# Recognition of RuvC by a nanobody

The target is the crossover junction endodeoxyribonuclease RuvC.

Target sequence: MRILGIDPGLARVGYGLIDTGPPQSLVDCGMIQTAAGQPEGDRLVEIARDLRWIVRRWRPQLASVEKFFFYRSSTTISVVQARGVVMMTLARLRVPVVEFPPMQIKLALTGSGHADKQEVLEAVMRELALELPPRPDDAADALAVALTGWFQR

Starting nanobody, numbered sequentially along the chain: QVQLQESGGGLVQPGGSLRLSCAASGSTSSIVFTGWYRQDPGKGRELVALITSVGKTAYAGSVKGRFTISRDNAKNTVYLEMSSLKPEDTAVYYCNAETEVVVVSFEEFWGQGTQVTVSS

A model of the two together, with the target as the first chain:
Amino acid sequence: MRILGIDPGLARVGYGLIDTGPPQSLVDCGMIQTAAGQPEGDRLVEIARDLRWIVRRWRPQLASVEKFFFYRSSTTISVVQARGVVMMTLARLRVPVVEFPPMQIKLALTGSGHADKQEVLEAVMRELALELPPRPDDAADALAVALTGWFQR
Amino acid sequence: QVQLQESGGGLVQPGGSLRLSCAASGSTSSIVFTGWYRQDPGKGRELVALITSVGKTAYAGSVKGRFTISRDNAKNTVYLEMSSLKPEDTAVYYCNAETEVVVVSFEEFWGQGTQVTVSS
């Protein structure tokens, strides 16, 4: 089974694709990046179109999306908007979605809901047998979300 | 509504070349992606190459450097130039198109397929 992990944001949307195991393996990872100088509507359209491209290129059977956590920063509105577009696009592409809060992702990968970013990265690398850390950081975060979708099925 | 017609398949020796064509008709101005997929017996369809209406391309790793996707907007036709063909490239090749009328209002269309056979 192929799982697409998503870490939403307006400026940067992390994505990670895995094939389930055992052993699970990396298919692709990266980010969708939009420019802050563009109108917000155009940035959201760009996210939808780029996500559709990724889904059509790799045709995942499941999407695993990081669940929004309300008390985060002044950028909360833009993250919610970007997440809404991601969710709507996946629904239109008929990709089933599961959602996980950050603490559950950390717990699934490391055994601790309070793990730091380095501990999560090391777990991702171990689970996918990676020799080099995925870059950018958003891609590594999205792979953690994808692996959680596999582990918490 | 979009209809897709594939052509150009056939029998070729290893190391040979073929050019597949996918001619689109109907509501072609709304097409945003066109792609080639291939299917081995008993397996699902896998992406071979993908092209956008603005010329962005992607390739499967197994065909990169050997296959080229291109489009001719005047003819509403997308091509797959296949070179250095191997027996492993033997499959039914399907054309696929996706339309967009407004953001997230899109449909997917498939051709009937064309057989490519690479025989040693």
């Amino acid at each position: 089974m192929r799982i697409l992990g998503i870490d939403p944001g307006l400026a940067r949307v992390g994505y990670g694709l895995i094939d389930t195991g055992p052993p699970q393996s990396l298919v692709d990872c990266g980010m969708i990046q939009t420019a802050a100088g563009q109108p917000e509507g155009d940035r959201l359209v760009e996210i939808a179109r780029d996500l559709r491209w990724i889904v059509r290129r790799w045709r995942p059977q499941l999407a695993s999306v990081e669940k929004f956590f309300f008390y985060r920063s002044s950028t909360t509105i833009s993250v919610v908007q970007a997440r809404g577009v991601v969710m709507m696009t996946l629904a239109r592409l008929r990709v089933p979605v599961v959602e996980f809060p950050p603490m559950q992702i950390k717990l699934a990968l490391t055994g601790s809901g309070h793990a730091d970013k380095q501990e999560v990265l090391e777990a991702v690398m171990r689970e996918l047998a990676l020799e080099l850390p995925p870059r950018p950081d958003d891609a590594a975060d999205a792979l953690a979300v994808a692996l959680t979708g596999w582990f918490q099925r | 509504q979009v209809q897709l017609q594939e052509s150009g398949g056939g029998l070729v020796q290893p190391g040979g070349s073929l050019r597949l064509s996918c001619a689109a008709s109907g509501s072609t101005s709304s097409i945003v992606f066109t792609g080639w997929y291939r299917q081995d017996p008993g397996k699902g369809r896998e992406l071979v190459a993908l092209i956008t209406s603005v010329g962005k391309t992607a390739y499967a790793g197994s065909v990169k450097g050997r296959f080229t996707i291109s489009r001719d907007n005047a003819k509403n036709t997308v091509y797959l130039e296949m070179s250095s063909l191997k027996p492993e490239d033997t499959a039914v090749y399907y054309c696929n198109a996706e339309t967009e009328v407004v953001v997230v209002s899109f449909e997917e269309f498939w051709g009937q397929g064309t057989q490519v056979t690479v025989s040693s």

All structures and effects on binding described here are computational predictions that no experiment has tested.

## 1. K56R

Binder K56, in CDR2, packs against W53 on a target helix. Replacing it with arginine is predicted to leave the stability of the complex essentially unchanged, so the starting design remains the incumbent. The arginine keeps the tryptophan contact and adds a salt bridge to target D50. An exposed ion pair may do little more than repay the cost of shedding water.

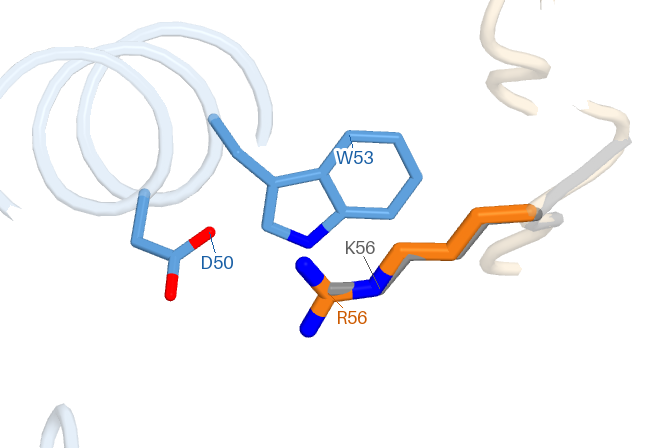
Binder mutation K56R beside target D50 and W53, with the old side chain gray, the new one orange and target residues blue. Each close-up shows one of several predicted models, with close polar atoms joined by dashes; the description keeps to bonds found in a majority of the models.

## 2. E98D

In CDR3, E98 lies against target R52 and R56 and forms salt bridges with both. Shortening it to aspartate is predicted to stabilize the complex, and this design becomes the incumbent. Both salt bridges survive with less packing, while binder L50 gains contact with target R57. The shorter acid may hold its charge between the arginines with less flexibility to lose on binding.

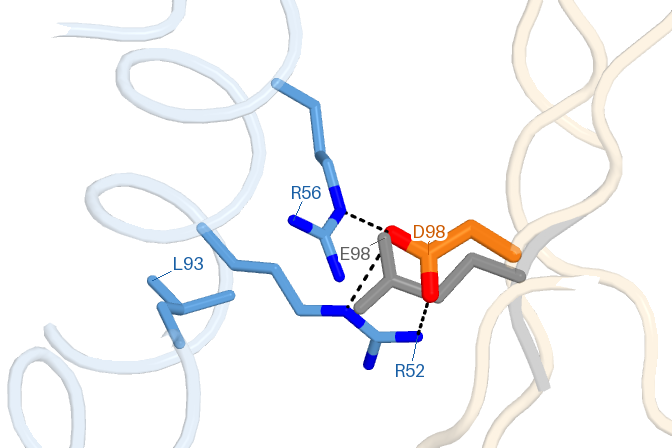
Binder mutation E98D with target R52, R56 and L93.

## 3. T52S

T52 of CDR2 also rests against target W53. Serine here is predicted to stabilize the complex and is carried forward. It touches the same tryptophan, so the contacts do not explain the gain, although removing a methyl group might ease the fit against the ring.

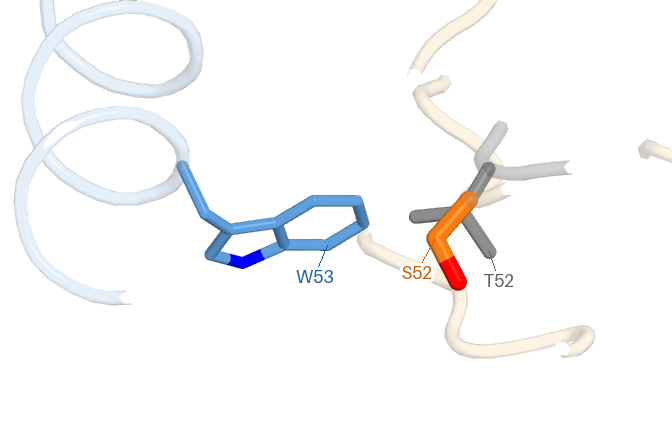
Binder mutation T52S beside target W53.

## 4. F33L/S105T

F33 in CDR1 packs against target R52, W53 and R56, whereas S105 in CDR3 only grazes target R92. The pair of mutations has no appreciable effect on predicted stability, and the incumbent stands. Leucine reaches the same three residues and threonine stays peripheral, though binder D98 loses its salt bridge to target R52. Hydrophobic coverage may matter more than aromaticity at binder position 33.

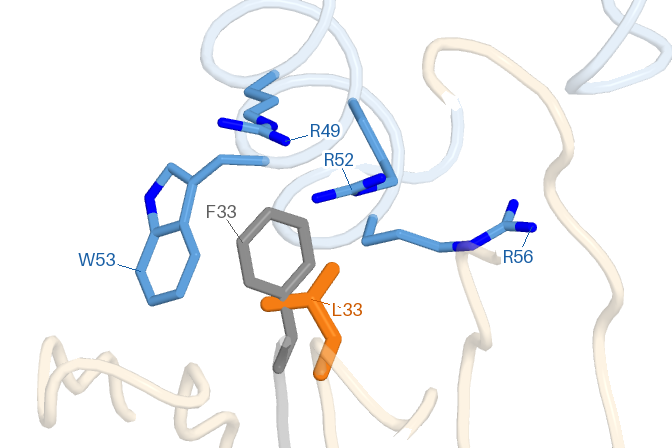
Binder mutation F33L with target R49, R52, W53 and R56.

## 5. L50Y/E100W

L50 in CDR2 nestles against target W53, R56 and R57, and E100 in CDR3 pairs with target R49 and R52. Introducing the two aromatic residues is predicted to destabilize the complex severely, and the design is discarded. No reliable binding arrangement emerges, so new contacts cannot be assigned. Tyrosine may crowd the leucine's site, and tryptophan cannot supply the lost negative charge, but their separate effects are unknown.

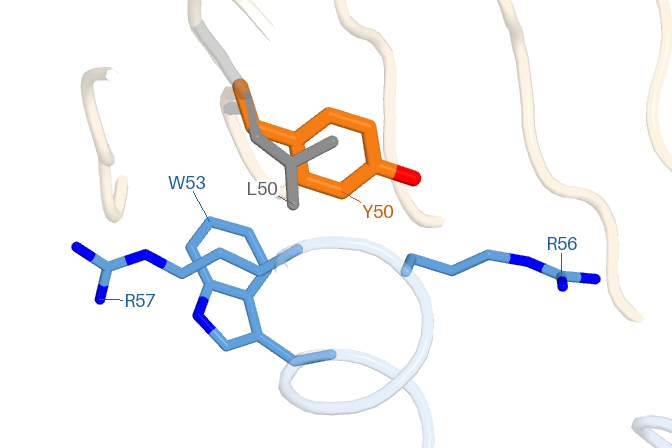
Binder mutation L50Y laid onto the earlier design's pose, with target W53, R56 and R57.

## 6. L50F/S52W

Both mutations enlarge CDR2 residues that touch target W53, with L50 also reaching target R56 and R57. A large destabilization is predicted, leaving the incumbent in place. Both new rings contact W53, but F50 no longer meets the arginines. Packing is also lost between binder K56 and target W53, binder A58 and target R57, and binder D98 and target R56. The combined bulk probably pushes neighboring binder residues away from the helix.

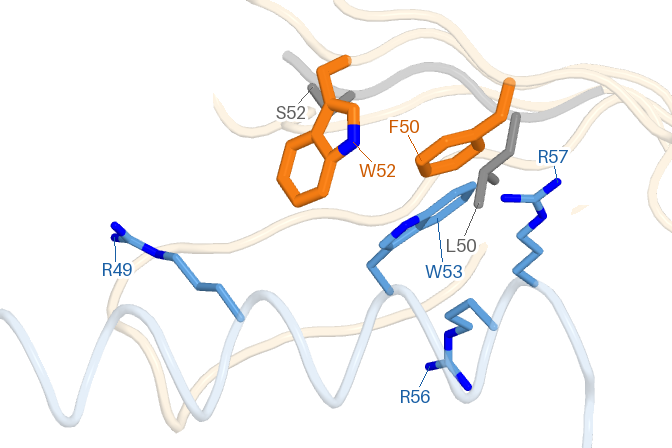
Binder mutations L50F/S52W with target R49, W53, R56 and R57.

## 7. K56R/S105L

Binder K56 lies against target W53, and binder S105 has only glancing contact with target R92. Together, the mutations are predicted to stabilize the complex, giving a new incumbent. The arginine again bridges to target D50 while packing on W53, and leucine still only brushes R92. The backbone of binder V103 gains a hydrogen bond to target R52, while binder A58 loses contact with W53.

K56R alone made no difference in design 1, but the background has since changed, so neither mutation can take the credit. A small adjustment of CDR3 may contribute.

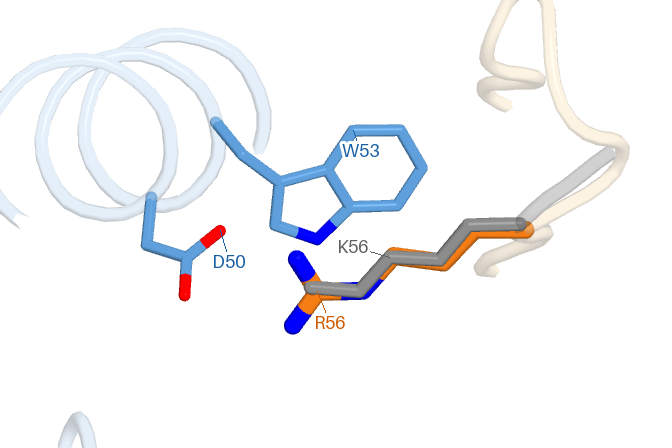
Binder mutation K56R with target D50 and W53.

## 8. V54G/A58S

Within CDR2, V54 has no persistent contact with the target, and A58 packs against target R57. This combination is predicted to stabilize the complex and replaces the incumbent. S58 now hydrogen bonds to R57, as does the backbone of binder Y59, while G54 stays clear of the target. A small hydroxyl group plausibly suits the arginine's polar tip, although glycine could also help by relaxing the loop.

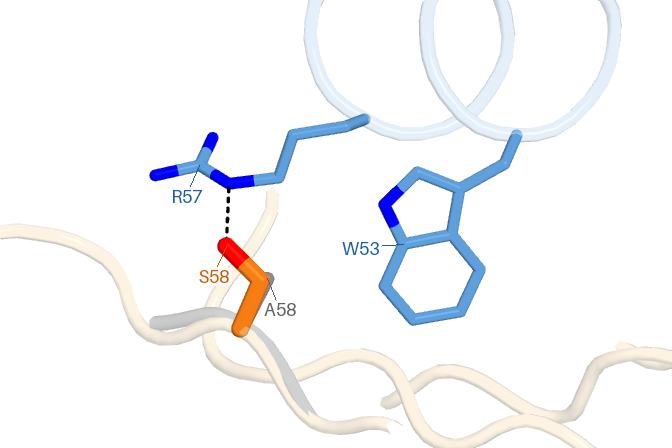
Binder mutation A58S with target W53 and R57.

## 9. S52G/D98Y

Binder S52 touches target W53, while binder D98 forms salt bridges with target R52 and R56 and packs on the latter. The double mutation is predicted to be strongly destabilizing and is not retained. Modeling finds no dependable placement for this binder. Tyrosine puts a large neutral ring where an acid paired with two arginines, a likely cause, but the loss of the serine side chain may contribute too.

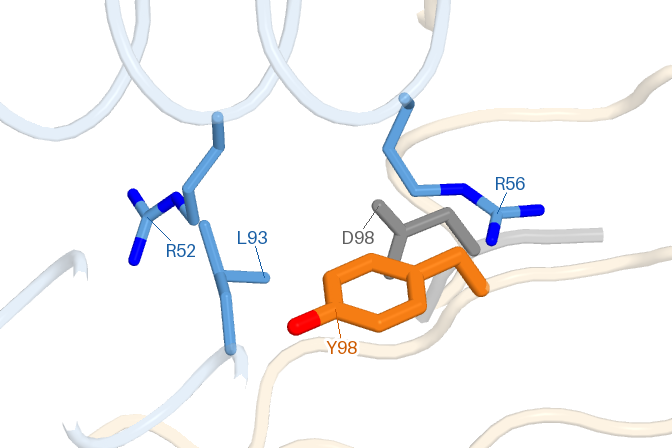
Binder mutation D98Y with target R52, R56 and L93.

## 10. V102A

V102 sits in CDR3 without a lasting target contact. With alanine, predicted stability is about the same, and the incumbent is kept. Alanine makes no steady contact either, suggesting that this side chain contributes little to recognition.

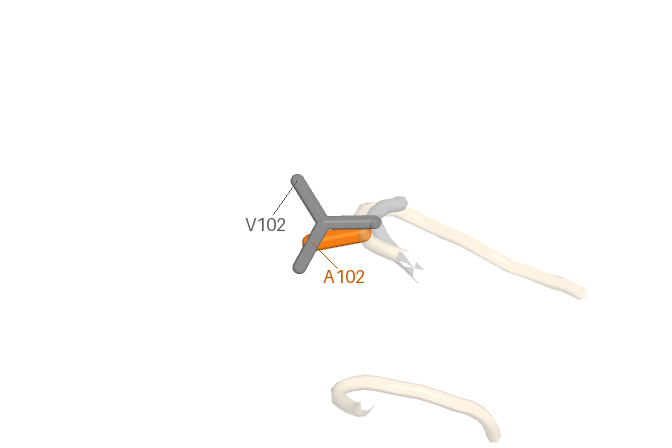
Binder mutation V102A, with no target residue near enough to be drawn.

## 11. L50V/V104S

Binder L50 spans target W53, R56 and R57. V104, in CDR3, packs against target M88 and hydrogen bonds through its backbone to target R92. These smaller side chains are predicted to destabilize the complex greatly, so the incumbent holds. V50 reaches only W53. S104 preserves both of its predecessor's contacts, though binder V103 loses its hydrogen bond to target R52. Valine may be too short to fill the leucine's site, but this design alone cannot separate the mutations.

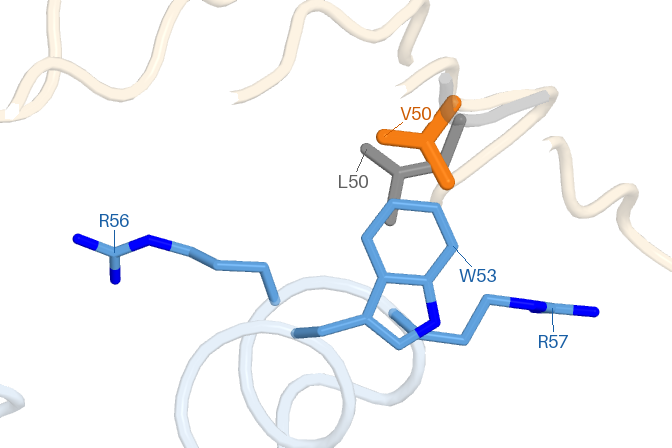
Binder mutation L50V with target W53, R56 and R57.

## 12. S53T/V104S

S53 in CDR2 has no stable target contact, while binder V104 engages target M88 by packing and R92 through its backbone. The predicted effect is negligible, and the incumbent is unchanged. T53 remains out of contact, and S104 keeps both interactions. Binder F33 loses its packing on target R56, and the bond from binder V103 to target R52 disappears again.

Since V104S is tolerated here, L50V is the likelier cause of the loss in design 11. The tolerance makes sense if binder position 104 works largely through its backbone.

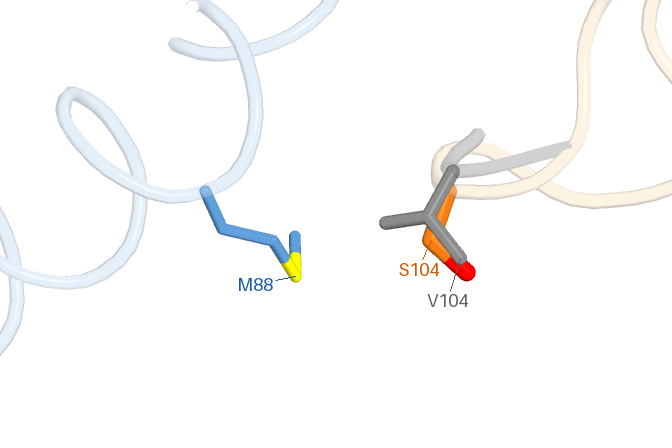
Binder mutation V104S beside target M88.

## 13. R56A/F106M

The binder's R56 pairs with target D50 and lies against target W53, while F106 in CDR3 covers target R52, R92 and L93. Changing both is predicted to destabilize the complex substantially, and neither mutation is kept. Alanine loses the salt bridge and scarcely reaches W53, and methionine retains only R52.

The surrounding contacts shift as well. Binder F33 and E108 stop packing on target R56, and binder V103 loses its bond to target R52. Binder S58 gains contact with W53, and binder D98 and T99 make new contacts with R52. These apparently cannot compensate for weakening two separate patches.

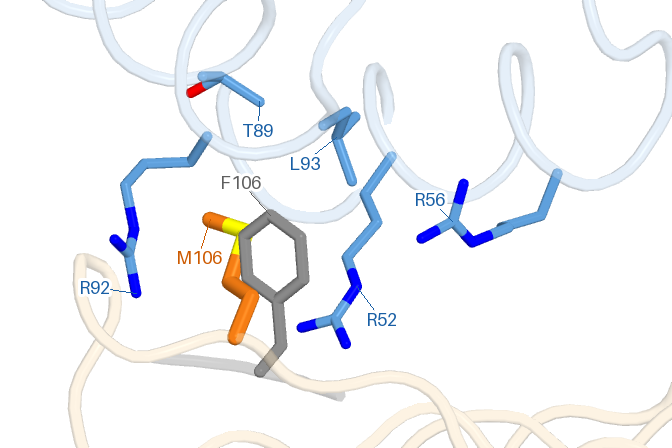
Binder mutation F106M with target R52, R56, T89, R92 and L93.

## 14. T57S

T57 in CDR2 only skims target W53. Serine is predicted to neither stabilize nor destabilize the complex noticeably, so the incumbent stays. The contact remains marginal, and the methyl group appears dispensable.

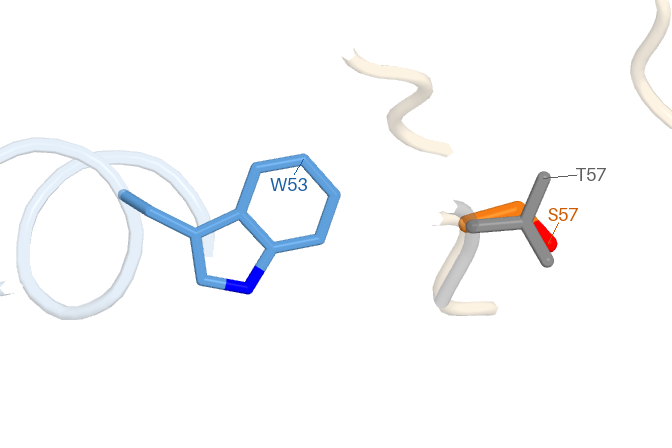
Binder mutation T57S near target W53.

## 15. F106Y/E108L

Binder F106 packs against target R52, R92 and L93. Nearby in CDR3, E108 packs on target R56 and forms salt bridges with it and with R59, in a target loop. The prediction is a strongly destabilized complex, and the incumbent is retained.

Tyrosine keeps all three contacts, whereas leucine preserves the packing but forfeits both salt bridges. Framework residue Y37 also loses its hydrogen bonds to target R59 and the backbone of target R56, and binder D98 stops packing on that R56. Loss of the acid probably unsettles this polar network, although a penalty from the tyrosine hydroxyl cannot be excluded.

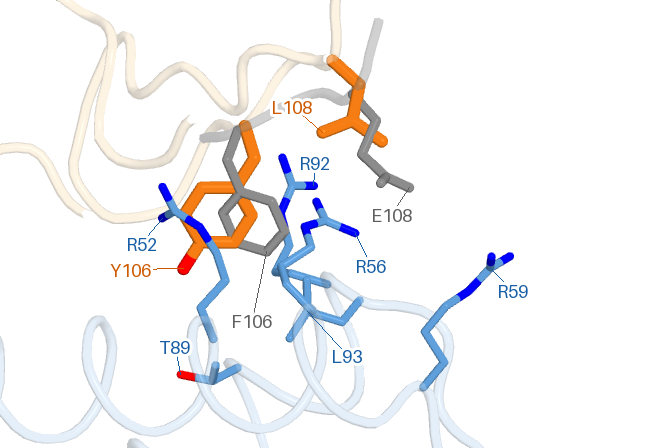
Binder mutations F106Y/E108L with target R52, R56, R59, T89, R92 and L93.

## What RuvC wants from a binder

The best design overall is design 8, which carries T52S/V54G/K56R/A58S/E98D/S105L. Its complex is predicted to be far more stable than the starting one, and its interface is modeled with confidence.

Final sequence: QVQLQESGGGLVQPGGSLRLSCAASGSTSSIVFTGWYRQDPGKGRELVALISSGGRTSYAGSVKGRFTISRDNAKNTVYLEMSSLKPEDTAVYYCNADTEVVVVLFEEFWGQGTQVTVSS

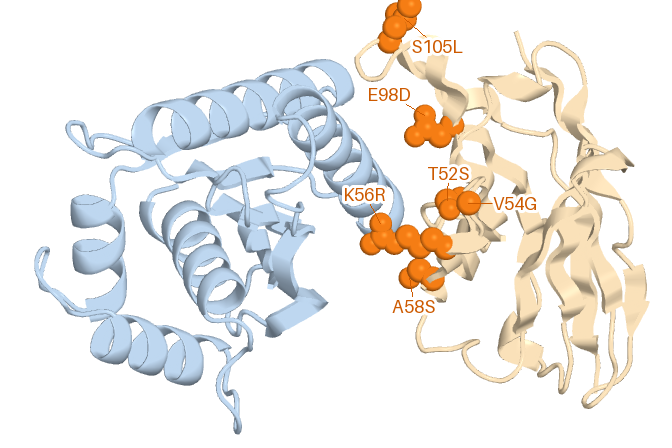
The final complex, with the target pale blue, the binder pale orange and side chains that differ from the start shown as orange spheres.

The predictions favor acidic residues facing this arginine-rich, largely helical surface. Binder D98 pairs with target R52 and R56, binder E100 with target R49 and R52, and binder E108 with target R56 and R59. Aspartate is preferred to glutamate at position 98.

Around target W53, the models favor a closely sized fit: leucine at binder position 50, serine at 52 and a hydrophobic residue at 33. The binder's R56 links this patch to target D50, although its individual benefit is unproven. Target R57 is met by hydrogen bonds from binder S58 and the Y59 backbone, and by packing from framework L47, while framework Y37 bonds to target R56 and R59.

In CDR3, the favored design lays F106 across target R52, R92 and L93, with V103 and V104 adding backbone hydrogen bonds and packing against target V45 and M88. Binder positions 53, 57, 102 and 104 appear to tolerate the modest substitutions tried.

The predictions argue against replacing the acids with bulky neutral residues, enlarging or shortening L50, crowding target W53, or giving up the binder's R56 and F106 together. Each warning rests on paired mutations, so it is firmer for the combinations tested than for any single residue.